Designing a nanobody against a Knr4/Smi1-like protein

Our target was a Knr4/Smi1-like domain-containing protein from Bacillota, or possibly one domain of it: MSKIVTWKNSNGKLLGNEIVDAEKQLNVKFPQDYIEVVSENDGGYPHPNKFKFNDKEEVFNNLISFKEDDYSNIFEVLEDVFDRIVKGVIPIAEDPFGNLICFDFRDKKVPNVIFWNHEVADKDSEKSILFICETFTELLNMLY

The site in question spanned helices, strands and loops, and mixed acidic side chains with aromatic and other nonpolar ones.

The binder was a 112-residue nanobody that began as: EVQLVESGGGLVQAGGSLRLSCVASGIIKKYGPMAWYRQPPGNERDWVATIHYGPEYYADSVKGRFTVSRDNAKNTLYLQMNSLEPEDTATYYCWDRSSSIWGQGTLVTVSS

This is the structural model for those sequences.
Amino acid sequence: MSKIVTWKNSNGKLLGNEIVDAEKQLNVKFPQDYIEVVSENDGGYPHPNKFKFNDKEEVFNNLISFKEDDYSNIFEVLEDVFDRIVKGVIPIAEDPFGNLICFDFRDKKVPNVIFWNHEVADKDSEKSILFICETFTELLNMLY
Amino acid sequence: EVQLVESGGGLVQAGGSLRLSCVASGIIKKYGPMAWYRQPPGNERDWVATIHYGPEYYADSVKGRFTVSRDNAKNTLYLQMNSLEPEDTATYYCWDRSSSIWGQGTLVTVSS
């Protein structure tokens, strides 16, 4: 069971095929635990929203949206970062600093959760990726 | 080519206020995330505030004193800084995610 997270300022419930269409276009299958959350809270801001990894405090600012009219939807985010992000790494959330929380689908069908550091990626894309945890639910349980 | 130009910095006494502006020239993505950072003398660059298409976020050290806003018609990002403290002394930079461009910075000096 996940920790209780309150989602604010979301686009609400996804009513169409937005996630399925994104899966086709990106050639991935998103984990069900993520789908259940994002389908009800598209683009939402969690409370609590802080987590620790690598002895640092980080921020889960908001889910990345699947709605075309959200200016930070998944395809707009990918367009912003495509030249600095490794193939198979798919953004799912962002922090306030320009970094991303992503699913890492490289060589696996069930992704783990990683942190993508935008300042490191400007200089060395291989070092921009740091492991956070195994699942989206595990990430939500880390929030405080 | 996109450029970000900050202005409004200067010398101000503690307790005072300044309003910084960041004007984008060139084509930037409408309503994309933009942020303010600052670099105190001899220190690393620190995040200050971010504006998305709606919510605003602030570093704990500036919360309640600083307000980020934007005017998309003028391609301008603002930072209203109130109740300034000497620890706010820094070069302030504007950043645009869609272009990954930083401004040149504007110096704010807060004297006691």

Every structure and binding outcome here came from computational prediction, not measurement. Numbering runs sequentially along each chain, without an antibody scheme. Each round altered the best design so far, which I'll call the working design.

Round one made P55Q/R97I, in the binding loops CDR2 and CDR3. The starting nanobody could not be placed reliably on the target, so the old residues had no contacts to report. Scoring put the variant's predicted binding below the working design's. Its placement was also uncertain, leaving the drop unexplained.

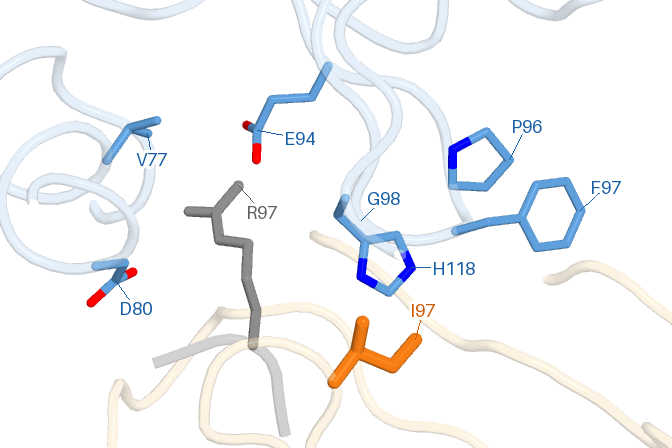
R97I beside target D80, E94 and F97, with the old side chain gray, the new one orange and the target's residues blue. Each close-up shows one of several predicted models, with close polar atoms joined by dashes; a bond that most other predictions lack is treated as absent in the text.

Round two tried K30F/W95Y, in CDR1 and CDR3, again with no known contacts. With these substitutions, affinity was expected to decrease. No dependable binding arrangement emerged to tell us why.

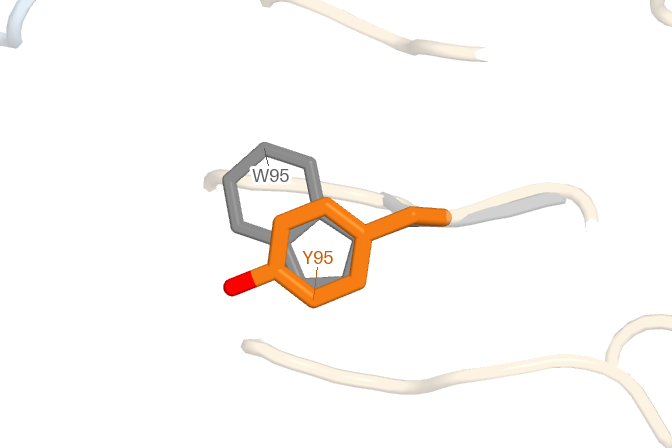
W95Y, with the old binder overlaid on the new pose and no target residue near enough to draw.

Round three, Y31A/Y53F, changed tyrosines in CDR1 and CDR2 whose partners were likewise unknown. Against the working design, it ranked lower for predicted binding. The complex remained ill defined, and the starting sequence stayed.

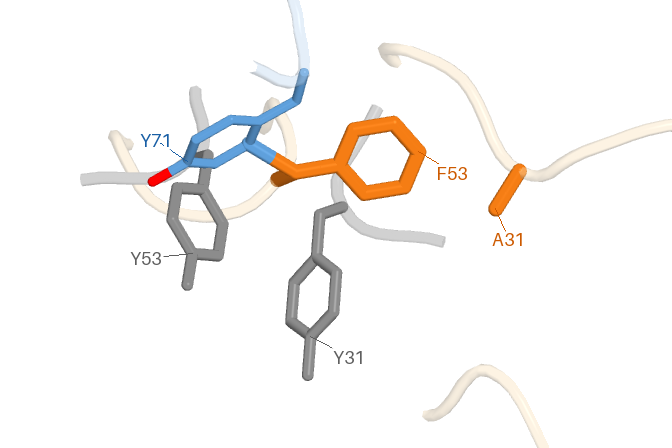
Y31A/Y53F with target Y71.

Round four made Y31N/H52R, in the same loops, where neither old residue had an assignable contact. Scoring placed its predicted binding above the working design's, and both substitutions were carried forward. Now there was a credible complex. Binder N31 rested against target Y71, while binder R52 hydrogen-bonded to target N62 and S72 and formed a salt bridge with E94. Arginine's reach and positive charge plausibly anchored the loop, though the credit belongs to the pair.

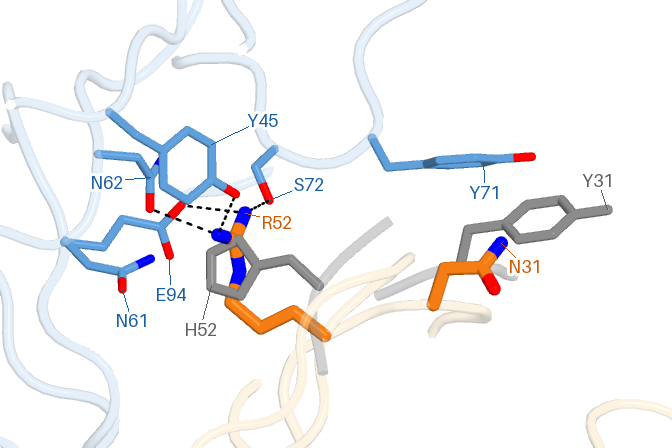
Y31N/H52R among target N62, Y71, S72 and E94.

Round five tried Y53F/R97Y. Binder Y53 had leaned on target Y71, and binder R97 had formed salt bridges with target D80 and E94, plus a backbone hydrogen bond to R84. Affinity was predicted to fall sharply. The variant had no reliable placement. I suspect the loss of a positive charge between acids, although the tyrosine hydroxyl went too.

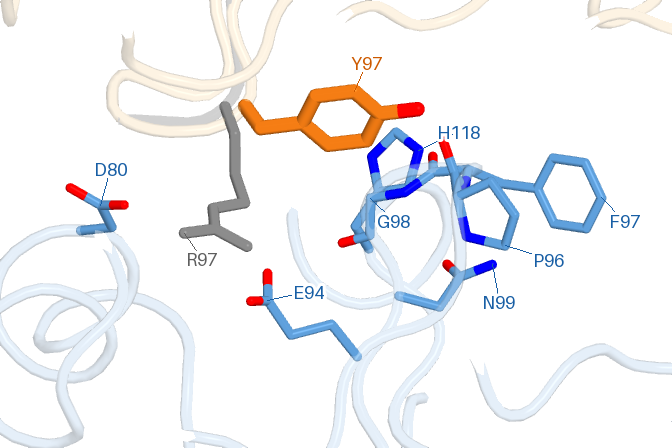
R97Y overlaid on the earlier pose, near target D80, E94 and H118.

Round six was K29H/Y57H. Binder K29 had paired with the charges of target E76 and D80 and bonded to the E76 backbone. Binder Y57 had lain against target N61 and P96, hydrogen-bonding to the former. Compared with the working design, the variant ranked far lower for predicted binding, and its position became uncertain. Histidine, short and mostly neutral, probably could not replace lysine's charge, and it may have covered less surface than tyrosine.

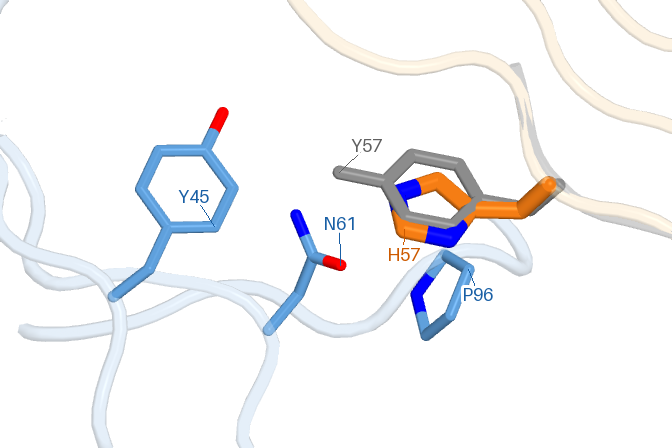
Y57H with target Y45, N61 and P96.

Round seven made N31F/W95A. Binder N31 had touched target Y71, and binder W95 had covered target G98 and H118. Computed binding came out far below the working design's, with no trustworthy complex. Removing the broad tryptophan ring may have left a gap, or phenylalanine may have crowded its neighbours.

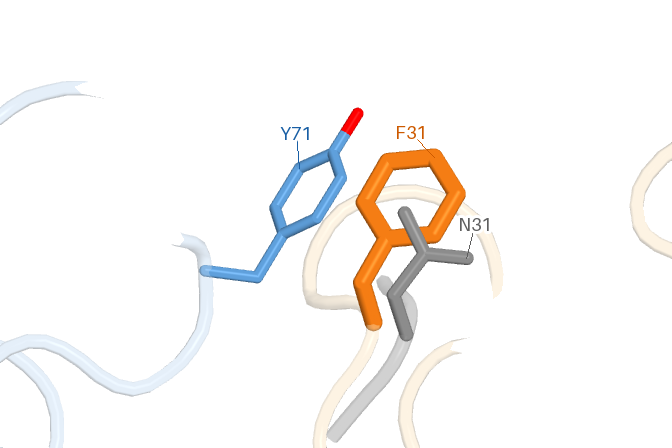
N31F overlaid on the earlier pose, beside target Y71.

Round eight tried R97H/S98H. Binder R97 had bridged target D80 and E94, with binder S98 also resting on that aspartate. Affinity was expected to decrease greatly. The nanobody could no longer be placed with confidence, which again suggested that these acids needed a long, charged partner.

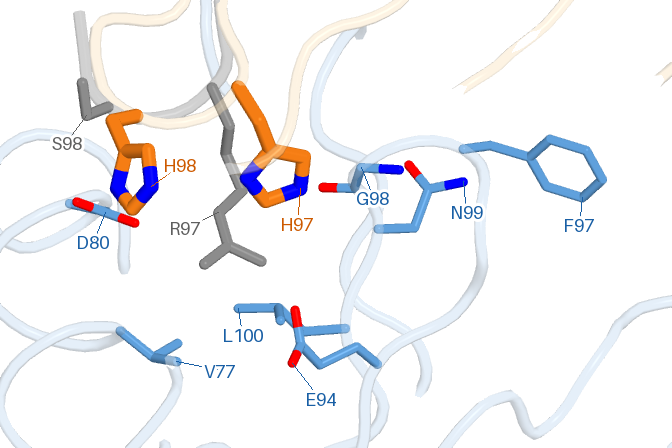
R97H/S98H overlaid on the earlier pose, near target V77, D80 and E94.

Round nine was P55E/S98A. Binder P55 had sat against target Y45, and binder S98 against target D80. The variant ranked higher for predicted binding and became the working design. Binder E55 kept the packing and added a hydrogen bond to target Y45, whereas binder A98 only grazed target D80. Elsewhere, binder R45 gained a salt bridge to target E119 and binder W102 a hydrogen bond to target D122, while binder N31 left target Y71. The new polar contacts may have outweighed the lost packing, but neither substitution was tested alone.

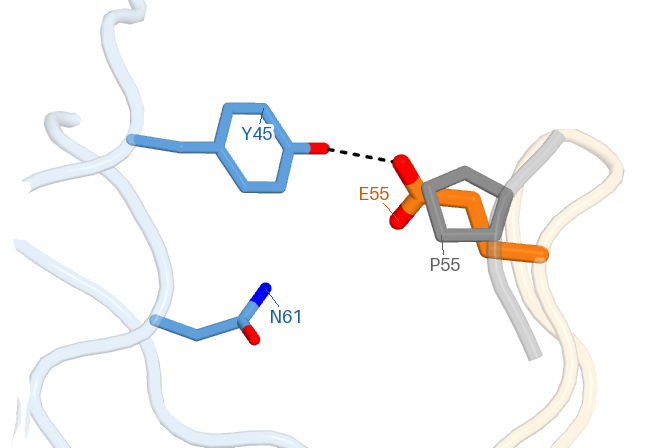
P55E with target Y45 and N61.

Round ten made R52S/Y53N. Binder R52 had engaged target N62 and E94, while binder Y53 had packed against target Y71 and bonded to its backbone. Scoring put predicted binding below the working design's. The nanobody shifted, with its S52 hydrogen-bonding to target N61 and its N53 bonding to target N9 and touching Y45. Binder K29 traded target E76 and D80 for D70, and binder Y37 lost its bond to target H118. Other contacts appeared, but apparently did not make up for the original anchors.

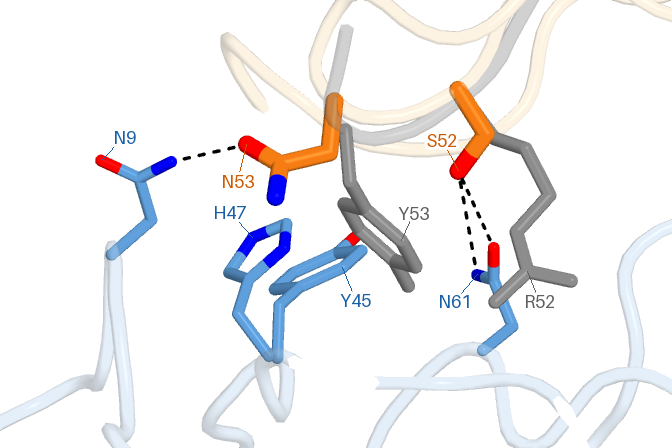
R52S/Y53N near target N9, Y45 and N61, with the old binder overlaid on the new pose.

Round eleven tried R97Y/S100D. Binder R97 had held target D80 and E94, and binder S100 had hydrogen-bonded to target R84 and D122. Affinity was predicted to drop steeply, and no convincing complex remained. R97Y was shared with round five, making it the likelier cause.

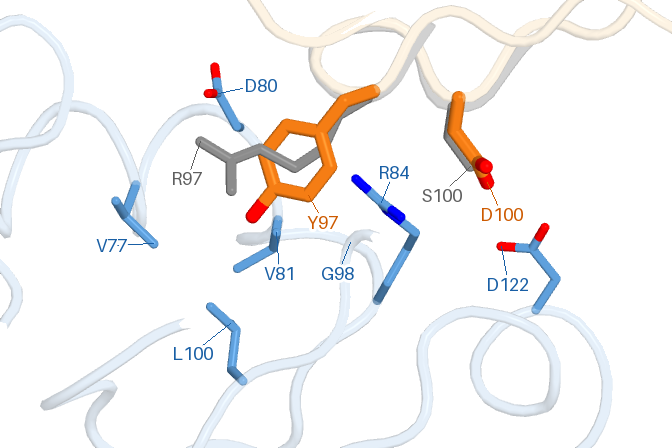
R97Y/S100D among target D80, R84 and D122.

Round twelve was Y57F/A98P. Binder Y57 had bonded to target N61 and packed against it and P96, while binder A98 had hardly reached target D80. Against the working design, the variant ranked lower for modelled binding. Binder F57 kept the packing without the hydrogen bond, binder P98 pressed on target D80, and binder W102 lost its bond to target D122. Proline may have constrained CDR3 unfavorably, though the missing hydroxyl could also have mattered.

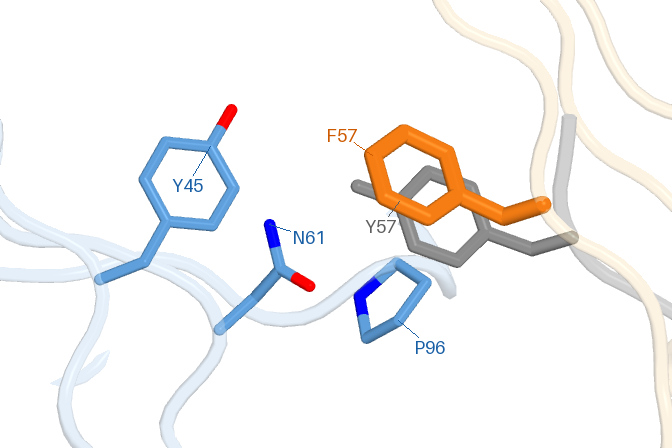
Y57F beside target Y45, N61 and P96.

Round thirteen made Y57F/S100V, changing the same tyrosine at target N61 and P96, and the serine bonded to target R84 and D122. Predicted binding was about level with the working design, which was retained. Binder F57 packed as before, V100 only brushed the target, and W102 again lost its bond. Perhaps in compensation, binder K29 gained a salt bridge to target E79 and binder N31 returned to target Y71. The hydroxyls at 57 and 100 thus looked dispensable, pointing toward proline as the trouble in round twelve.

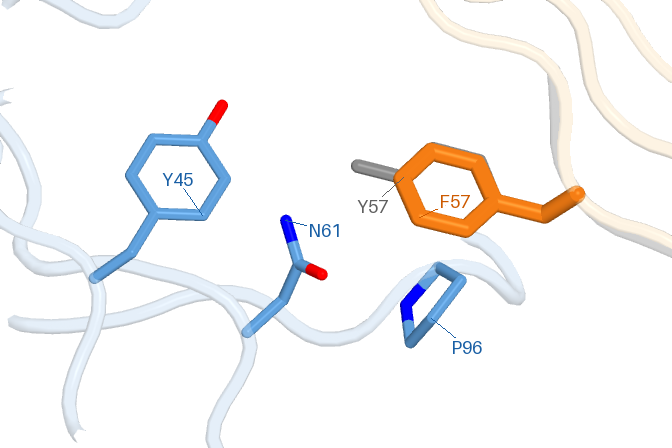
Y57F shown with target Y45, N61 and P96.

Round fourteen tried K29P/R52I/S100T. The binder's lysine had paired with target E76 and D80, its arginine with target N62 and E94, and its serine with target R84 and D122. Affinity was expected to fall greatly, and the placement became unreliable. Removing positive charges that faced acids seemed a likelier explanation than the modest change to threonine.

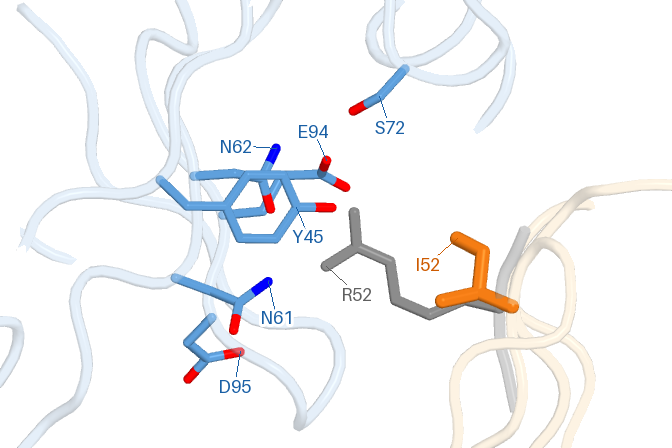
R52I overlaid on the earlier pose, near target Y45, N62 and E94.

Round fifteen was P33F/S99G/S100D. Binder P33 and S99 had made no consistent contact, while binder S100 had bonded to target R84 and D122. The variant ranked far higher for predicted binding and became the working design. Binder F33 now lay across target P96, F97 and G98, and binder G99 made a backbone-to-backbone hydrogen bond with target D80. Binder D100 packed against target R84, though close to the like charge of target D122. Binder N31 and R52 gained hydrogen bonds to target Y71 and Y45 respectively, while binder Y53 and W102 lost theirs. The ring plausibly filled unused nonpolar space, and flexible glycine may have let the backbone approach, but their contributions were not isolated.

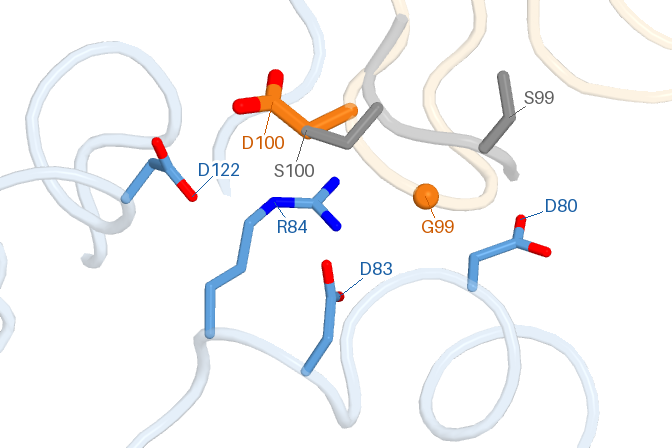
S99G/S100D with target D80, D83, R84 and D122.

Round sixteen made K29V/R97K. Binder K29 had paired with target E76 and D80. Binder R97 had bridged target D80 and E94, packed against D80 and V81, and made a backbone bond to R84. Scoring placed predicted binding far below the working design's. Binder K97 kept only the salt bridges, V29 had no lasting contact, and G99 lost its backbone bond. Binder F33 also left target F97, although binder D100 gained a salt bridge to target R84. Either the charge at 29 or arginine's shape at 97 probably mattered, and perhaps both did.

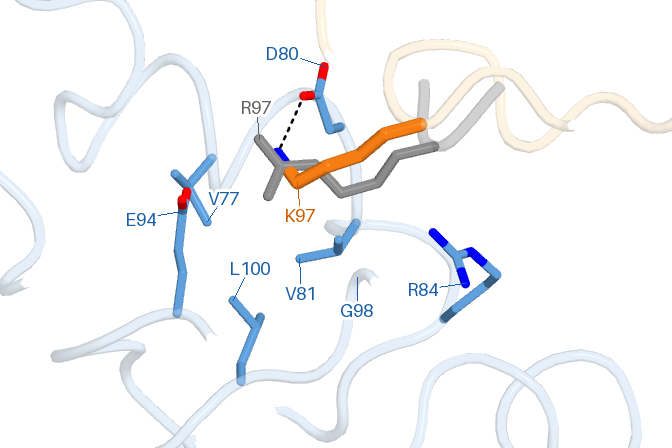
R97K among target D80, V81, R84 and E94.

The best design was therefore the one from round fifteen, carrying Y31N/P33F/H52R/P55E/S98A/S99G/S100D. It had a confidently modelled interface and far better predicted binding than the start. Its sequence was: EVQLVESGGGLVQAGGSLRLSCVASGIIKKNGFMAWYRQPPGNERDWVATIRYGEEYYADSVKGRFTVSRDNAKNTLYLQMNSLEPEDTATYYCWDRAGDIWGQGTLVTVSS

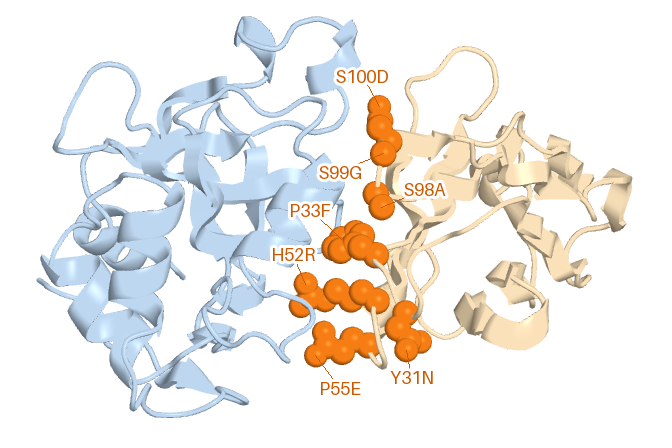
The whole final complex, with the target pale blue, the binder pale orange and side chains that differ from the start as orange spheres.

So what did this target want? The predictions favored long, positive binder side chains facing its acids: K29 at target E76 and D80, R52 at target E94, and R97 between target D80 and E94. They also favored aromatic cover over target P96, F97, G98 and H118, supplied by binder F33, Y57 and W95, with framework Y37 and W47. Around these, the preferred design set binder N31 and Y53 against target Y71, a hydrogen-bonding glutamate at 55 against target Y45, and small residues at 98 and 99 beside target D80. Binder position 100 seemed permissive, and 57 appeared to need its ring more than its hydroxyl.

Because substitutions always came in groups, the warnings are inferences too. The predictions argued against removing the binder's positive charges at 29, 52 or 97, assuming lysine could replace its R97, shrinking its W95, or putting proline at 98.